Researcher: Which surface does this nanobody cover on ThiS, the thiamine biosynthesis protein from Thermoflavimicrobium?

The target sequence is MKIQLNGKPYQVPSEVQTIEQLVIQLKIEERVFVIEHNRNILQREDYPQTLLSSGDIIEIVHFVGGG

The starting nanobody is QVQLVESGGGPVEAGGSLRLSCAASGRTFSIYYIAWFRQAPGKEREFLSVLRWSTSSMSIADSVKGRFTMSRDPAKITVYLQMNGLKPEDTAVYYCAAVLRSDIRRSLFDDPPLDWGQGTQVTVSS

In silico complex, binder last:
């Protein structure tokens, strides 16, 4: 399954099915971030139930306090 | 570029409410996200909420979910933070910040640059 991740093609590993699993796969769960799924910001409680589909557009934006 | 001006802060008693405004000007067509942060004395800035400008899709940080809501005036380049059930620990300077379209799609591990407002003070007394 192939998606767009932050504007670049990304081949999703076969064991990754949800947004939560994608976050773990990318090893970014320690950071404060916002995820867009197909141009909509996801709520954190929806990550485990949000399935990835081929052609999905995913944007992950980190918001660390202090600019 | 983009200028942001926060307003609506002030003193408020615990349990009270305030509505903060963030007015944007300049090259506002370049805005991708508008976000709210706060910074309590001696602490780092804390992320509160974000709105995707083009869709008005938004998210609220878990720490304030159920008490704070973010909204946008569809006729103006203005976003709001409605704060209810305020507590003394909500005392902070509240900032809005913009992420511009040109700054999106950076590395997964780098934060985008933010364009910050000047801040508005909220003081919650017990």
């Amino acid at each position: 399954m192939k998606i767009q991740l932050n504007g670049k093609p990304y081949q999703v590993p076969s064991e990754v099915q949800t947004i939560e699993q994608l976050v773990i796969q990318l090893k970014i769960e320690e950071r404060v971030f916002v995820i867009e799924h197909n141009r909509n910001i996801l709520q954190r409680e929806d990550y485990p139930q949000t399935l990835l589909s081929s052609g999905d557009i995913i944007e992950i934006v980190h918001f660390v306090g202090g600019g | 570029q983009v200028q942001l001006v926060e307003s609506g802060g002030g003193p408020v008693e615990a349990g009270g409410s305030l509505r903060l405004s963030c007015a944007a000007s300049g090259r506002t067509f370049s805005i991708y996200y508008i976000a709210w942060f706060r910074q309590a004395p001696g602490k780092e800035r804390e992320f509160l909420s974000v709105l995707r400008w083009s869709t008005s899709s938004m998210s609220i940080a878990d720490s304030v979910k159920g008490r704070f809501t973010m909204s946008r005036d569809p006729a103006k380049i203005t976003v709001y933070l409605q704060m209810n059930g305020l507590k003394p620990e909500d005392t902070a300077v509240y900032y809005c910040a913009a992420v511009l379209r040109s700054d999106i799609r950076r590395s997964l591990f780098d934060d985008p640059p933010l364009d910050w407002g000047q801040g508005t003070q909220v003081t919650v007394s017990s």

Modeller: It covers a strand face bearing the target's V34, E36, I41, V61 and F63, plus neighbouring loops and helices. Numbering is sequential along each chain, without an antibody scheme. All structures and outcomes here are computed, not measured.

Researcher: In the binder's CDR3, R105 has no stable contact, while L108 rests against target L26 and I60 and hydrogen-bonds through backbone to H62. Does R105K/L108Q improve affinity?

Modeller: No, predicted affinity is steady, so the start remains the running best. K105 stays free, and Q108 trades leucine's contacts for a backbone hydrogen bond to target N6, perhaps an even exchange.

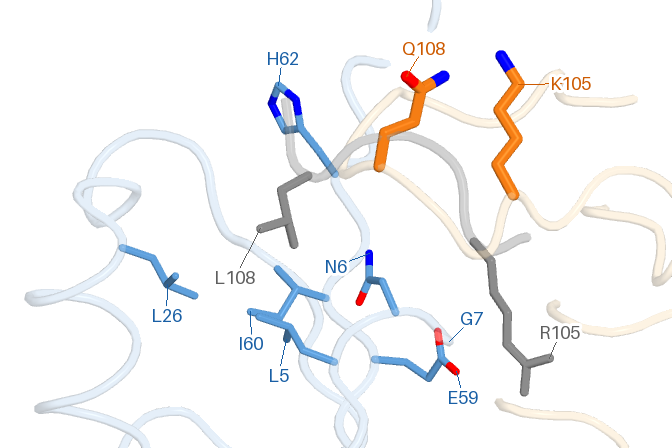
R105K/L108Q near target N6, L26 and I60, with old side chains gray, new ones orange and target residues blue. In every panel, a dashed line is a polar contact in that particular model; the description keeps to bonds found in a majority of the models.

Researcher: The binder's F109, in CDR3, lies against target I28 and R31. How would F109H fare?

Modeller: Likely on par, and it is not kept. Histidine only grazes both residues, suggesting that phenylalanine's packing adds little.

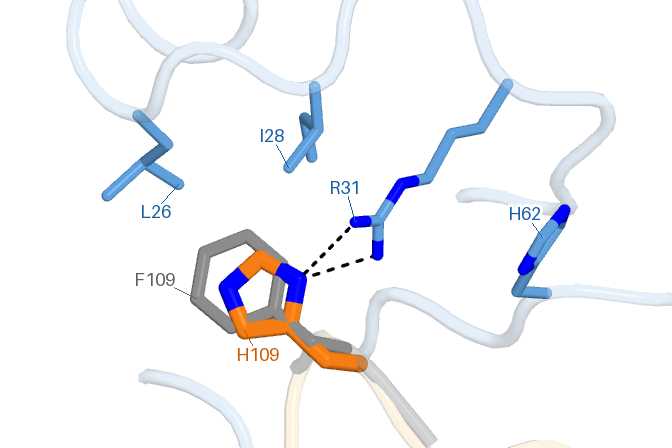
F109H beside target I28 and R31.

Researcher: Y32 in CDR1 brushes target E36, and D111 in CDR3 meets target H62 and V64. Does the Y32K/D111P variant hold more tightly?

Modeller: The prediction is yes, and it becomes the running best. K32 forms salt bridges with target E36 and E59, while P111 keeps aspartate's contacts. Lysine suits that acidic pair and proline may stiffen the loop, but their contributions cannot be separated.

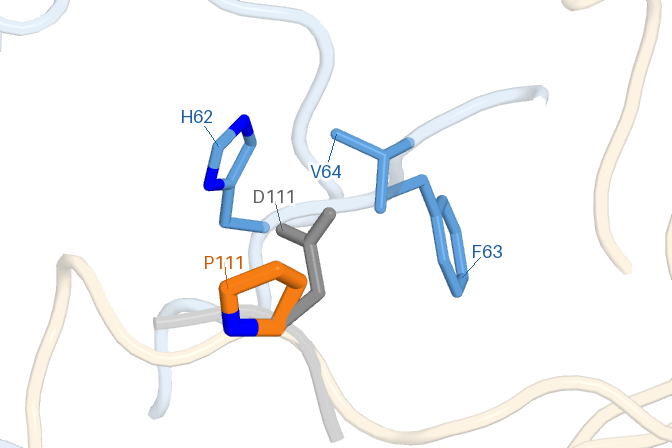
D111P beside target H62, F63 and V64.

Researcher: Y33 in CDR1 contacts target V34, E36, I41 and V61, hydrogen-bonding to E36. Does Y33L raise affinity?

Modeller: No, computed affinity holds level, and tyrosine stays. Leucine reaches only V61. A backbone hydrogen bond returning between binder L108 and target H62 might offset the loss.

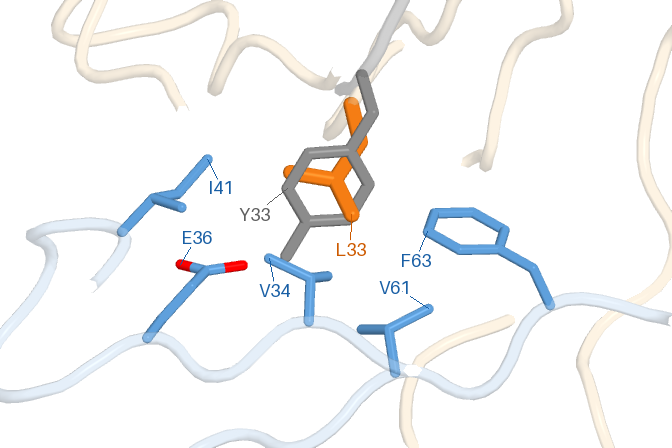
Y33L facing target V34, E36 and V61.

Researcher: S59 in CDR2 hydrogen-bonds to target Q43. How would changing it along with that tyrosine, as Y33V/S59N, compare?

Modeller: Likely far worse, so it is dropped. No reliable bound arrangement emerges, leaving no contacts to interpret. Valine may be too short to span the strands, but either substitution could be responsible.

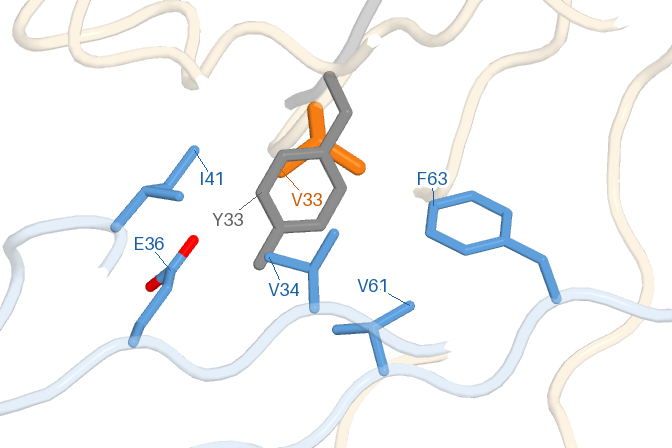
Y33V with target V34, E36 and V61.

Researcher: The binder's L108 still leans on target L26 and I60. Does L108W tighten the grip?

Modeller: Seemingly not; the modelled grip is similar, and leucine stays. Tryptophan keeps both contacts and adds target L5, so this hydrophobic patch appears to accept bulk without rewarding it.

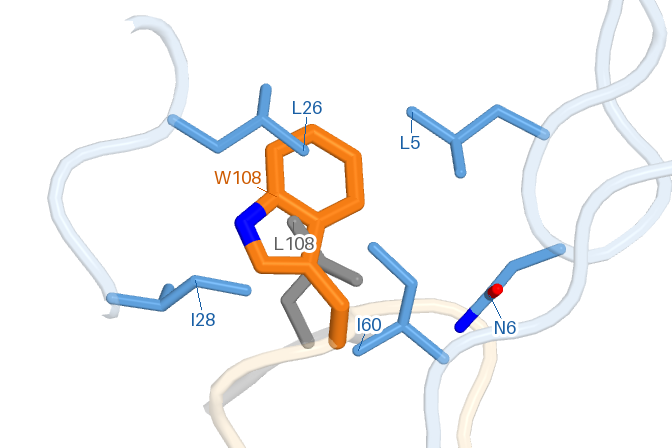
L108W against target L5, L26 and I60.

Researcher: T55 in CDR2 just skims target R39. Does T55N improve affinity?

Modeller: Yes, predicted affinity improves, making this the running best. N55 hydrogen-bonds to the backbone of R39, probably because its amide reaches farther than threonine's hydroxyl. Binder S59 now rests on target Q43 without its hydrogen bond.

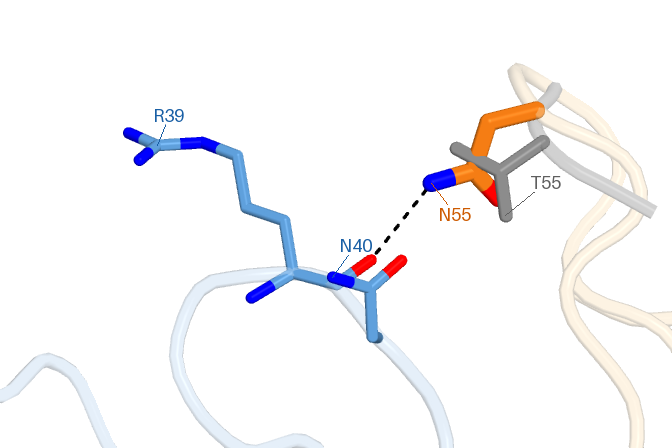
T55N beside target R39 and N40.

Researcher: With that serine against target Q43, how would S59M fare?

Modeller: Likely on par, and it is not adopted. Methionine touches target I41 as well as Q43, but a backbone hydrogen bond from binder I60 to Q43 disappears, possibly cancelling the gain.

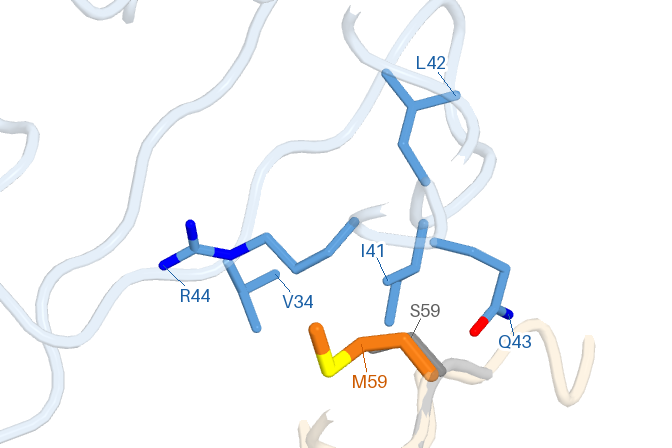
S59M near target I41 and Q43.

Researcher: D110 in CDR3 has no lasting contact. Changing it and the same serine, does S59M/D110E hold more tightly?

Modeller: Seemingly not; the predicted grip is similar, so neither is kept. M59 reaches only target I41, and E110 finds no partner. The I60 backbone bond again goes missing.

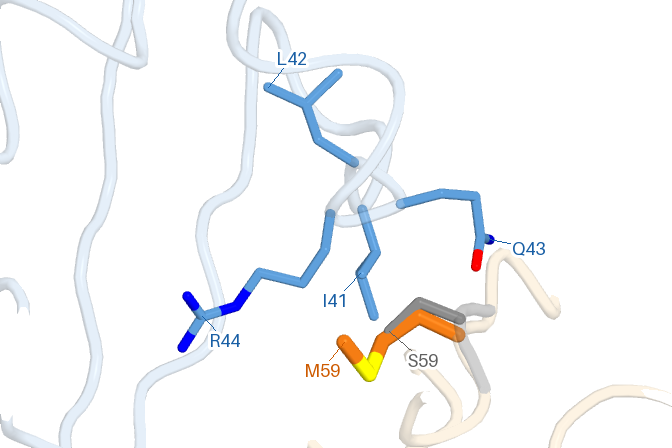
S59M alongside target I41 and Q43, from the S59M/D110E variant.

Researcher: Does D110E alone, at that unengaged position, help affinity?

Modeller: No, computed affinity is unchanged, and aspartate stays. Glutamate offers the same charge on a longer arm, with apparently nothing to pair with.

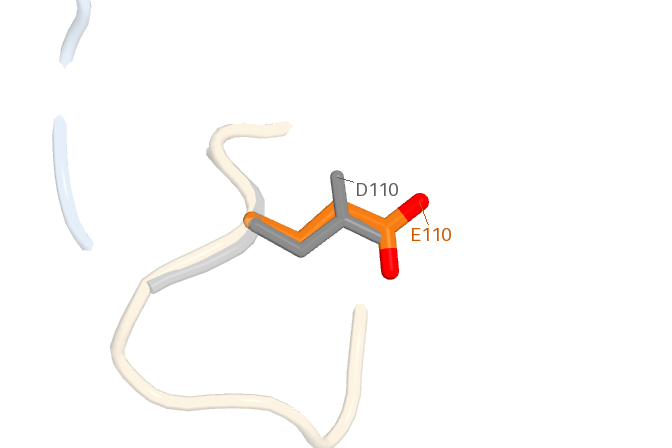
D110E, with no target residue near enough to draw.

Researcher: Binder F109 still lies on target I28 and R31. How would F109H fare in the present running best?

Modeller: Likely on par, so phenylalanine remains. Histidine now touches and hydrogen-bonds to R31 but gives up I28, plausibly balancing a polar gain against a hydrophobic loss.

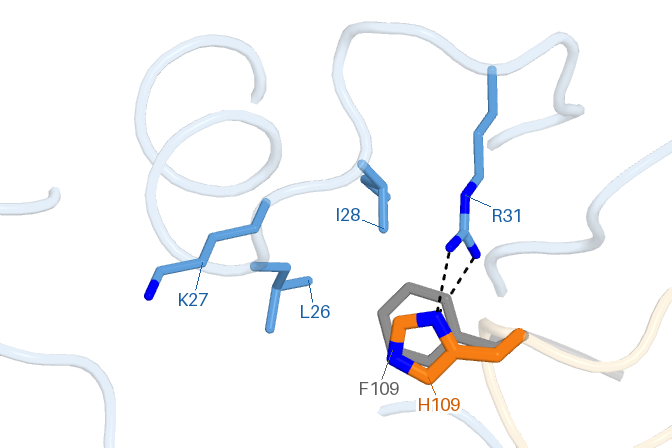
F109H near target I28 and R31.

Researcher: S57 in CDR2 nestles against target N40 and hydrogen-bonds to the I41 backbone. Does S57V hold more tightly?

Modeller: Seemingly not; the predicted grip loosens sharply, with no dependable docking, and the variant is dropped. Valine lacks a hydroxyl and is branched, so it may both forfeit the bond and crowd the target's backbone.

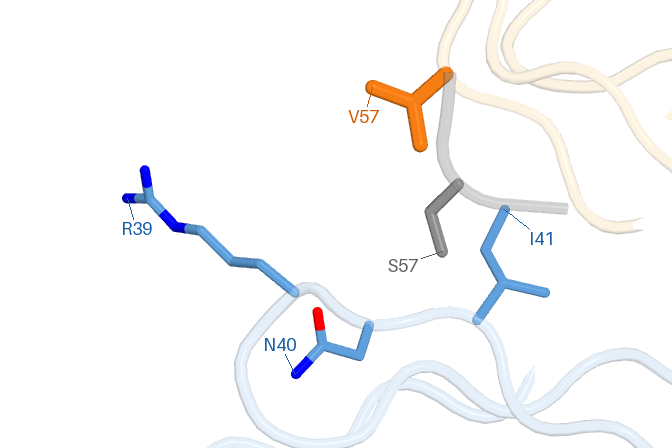
S57V with target R39, N40 and I41.

Researcher: In CDR2, S56 is free and S59 meets target Q43. In CDR3, F109 meets target I28 and R31, and P112 meets V61. Does S56G/S59M/F109H/P112A improve affinity?

Modeller: Yes, predicted affinity improves, and all four enter the running best. G56 stays free, M59 spans target I41, Q43 and R44, and H109 bonds to R31 through side chain and backbone. A112 makes a backbone-to-backbone hydrogen bond with target H62, plausibly because alanine supplies the NH that proline lacks. S59M and F109H were each neutral alone, but no single substitution can claim the gain.

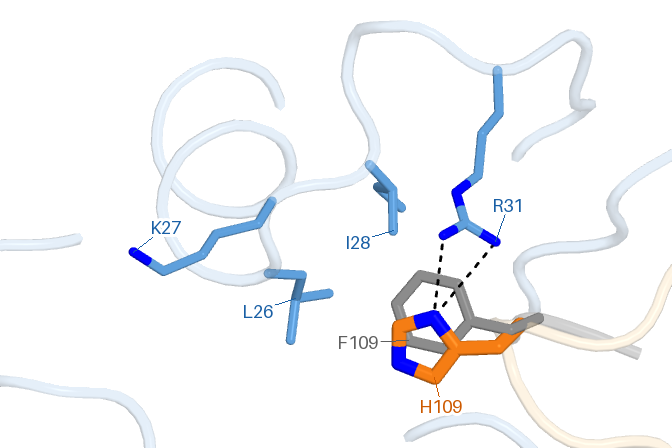
F109H by target I28 and R31, from the S56G/S59M/F109H/P112A variant.

Researcher: R52 in CDR2 touches target E36, R39 and I41, forming a salt bridge with E36 while sitting near the like charge of R39. How would R52W fare?

Modeller: Likely worse, so arginine stays. Tryptophan touches the same residues but cannot form the salt bridge, which seems to matter more than relieving the repulsion.

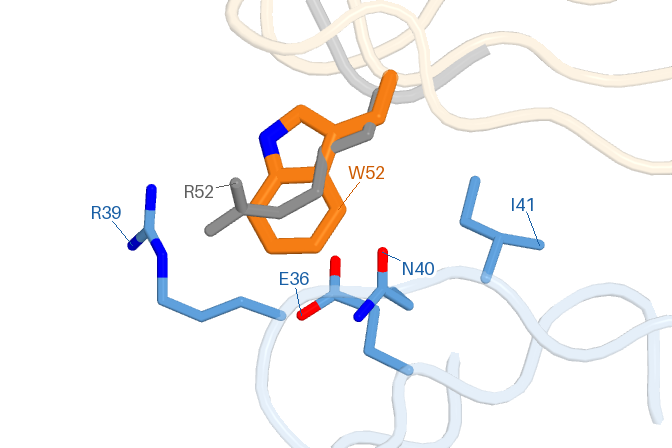
R52W against target E36, R39 and I41.

Researcher: Binder Y33 still covers target V34, I41 and V61 and bonds to E36. Does Y33F hold more tightly?

Modeller: Seemingly not; the modelled grip loosens, and tyrosine stays. Phenylalanine preserves the packing and loses only the hydrogen bond, pointing to a useful hydroxyl in this design.

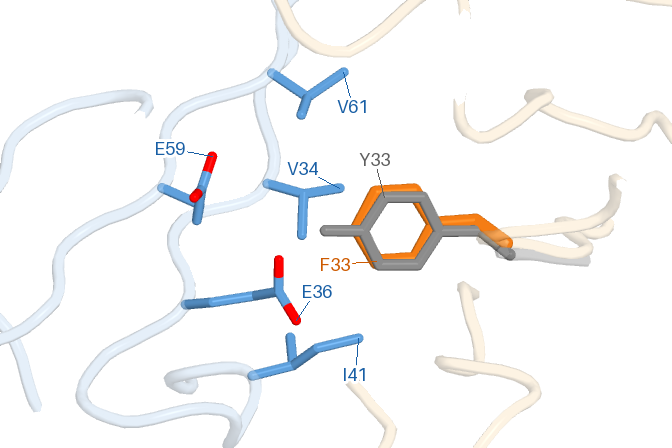
Y33F over target V34, E36, I41 and V61.

Researcher: Binder R52 pairs with target E36. In CDR3, L108 meets target L26 and I60, D110 grazes H62, and L114 meets F63. Does R52T/L108F/D110N/L114F raise affinity?

Modeller: No, predicted affinity drops steeply, and none is kept. T52 hardly reaches E36 or I41, F108 adds target L5, and N110 and F114 keep their predecessors' contacts. The lost salt bridge is a likely cause, as with R52W, though it is not isolated.

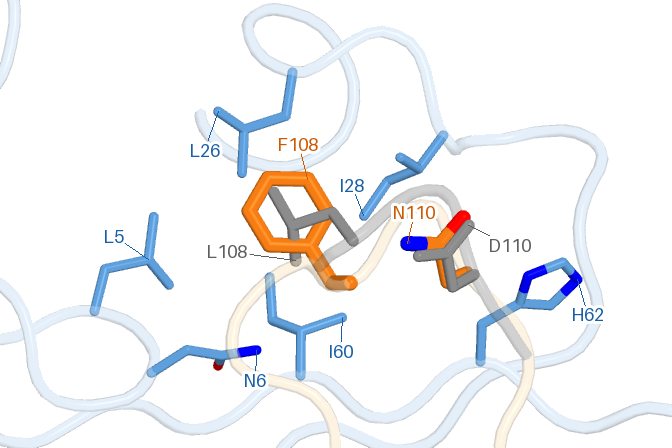
L108F and D110N near target L5, L26, I60 and H62.

Researcher: Binder N55 bonds to the backbone of target R39, and A112 to that of H62. How would N55T/A112P fare?

Modeller: Likely far worse, so it is set aside. T55 only skims R39, and P112 rests on target V61. Both hydrogen bonds vanish, as does the salt bridge from binder K32 to target E36. These losses probably add up, in unknown shares.

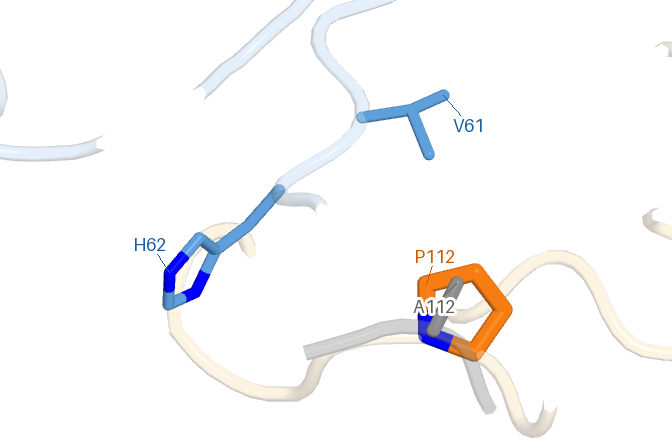
A112P beside target V61 and H62.

Researcher: Y33 retains its packing and its bond to target E36. Does Y33L hold more tightly in this background?

Modeller: Seemingly not; the predicted grip loosens, and tyrosine remains. Leucine again reaches only target V61. The same substitution was neutral earlier, so its cost seems to depend on the surrounding sequence; the contacts do not fully explain why.

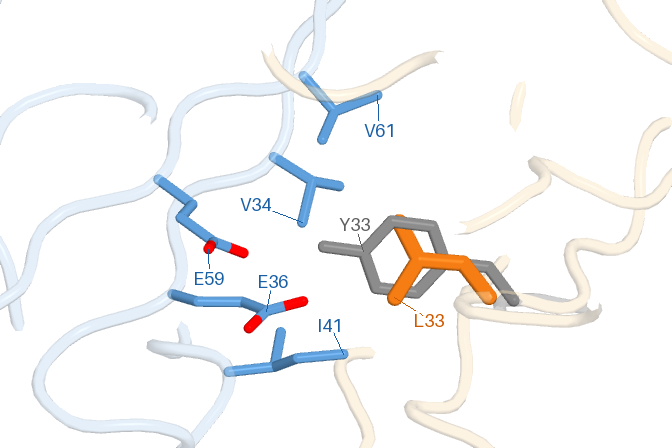
Y33L near target V34, E36 and V61.

Researcher: Binder Y33 bonds to target E36 and N55 to R39, while L51 in CDR2 grazes target I41 and D110 grazes H62. Does Y33F/L51I/N55H/D110N improve affinity?

Modeller: No, computed affinity falls sharply, and the variant is dropped. F33 loses the E36 bond, H55 keeps the backbone bond, and I51 and N110 remain marginal. Y33F probably contributes, having hurt alone, but the contacts do not explain the larger fall.

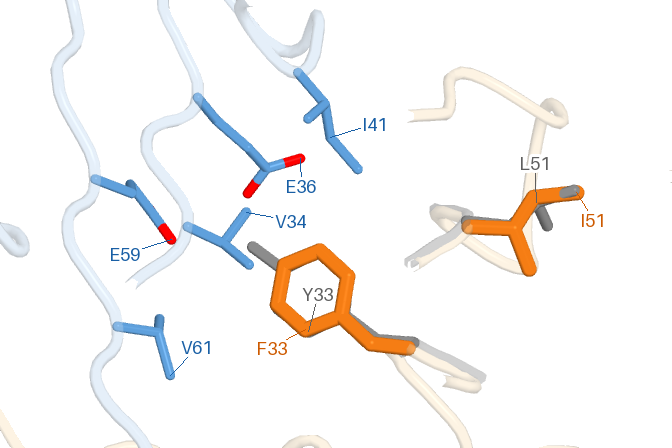
Y33F and L51I near target V34, E36 and I41.

Researcher: Which design is best overall, and what does this target want?

Modeller: The best carries Y32K/T55N/S56G/S59M/F109H/D111P/P112A. It is predicted to bind far better than the start, with moderate confidence in the interface.

Its sequence is QVQLVESGGGPVEAGGSLRLSCAASGRTFSIKYIAWFRQAPGKEREFLSVLRWSNGSMMIADSVKGRFTMSRDPAKITVYLQMNGLKPEDTAVYYCAAVLRSDIRRSLHDPAPLDWGQGTQVTVSS

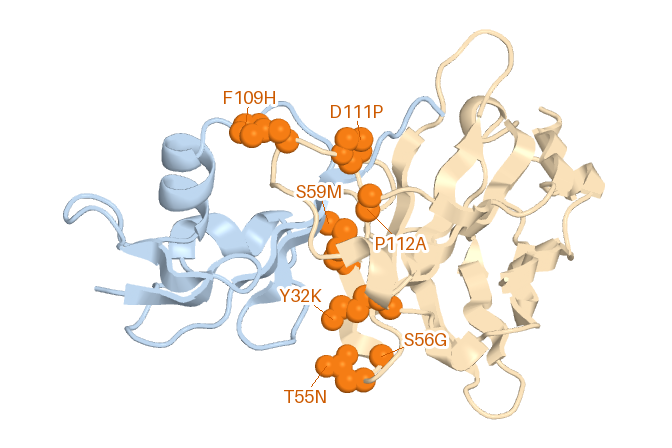
The final complex, with the target pale blue, the binder pale orange and changed side chains as orange spheres.

Modeller: The predictions favor surrounding the target's E36 with binder partners: positive K32, which also reaches E59, positive R52, and Y33 with its ring and hydroxyl. They favor hydrogen bonds to the target's backbone, from small polar S57 to I41, N55 to R39, and A112 to H62, though A112 is never tested alone. Binder F37, F47, V99, P111 and L114 give hydrophobic cover to target F63, a contribution not tested separately.

Binder positions 108, 109 and 110 appear tolerant, and extra bulk at 108 brings no predicted gain. The predictions argue against removing the charge at 52, replacing tyrosine at 33 in the final design, placing valine at 57, or restoring threonine at 55 together with proline at 112.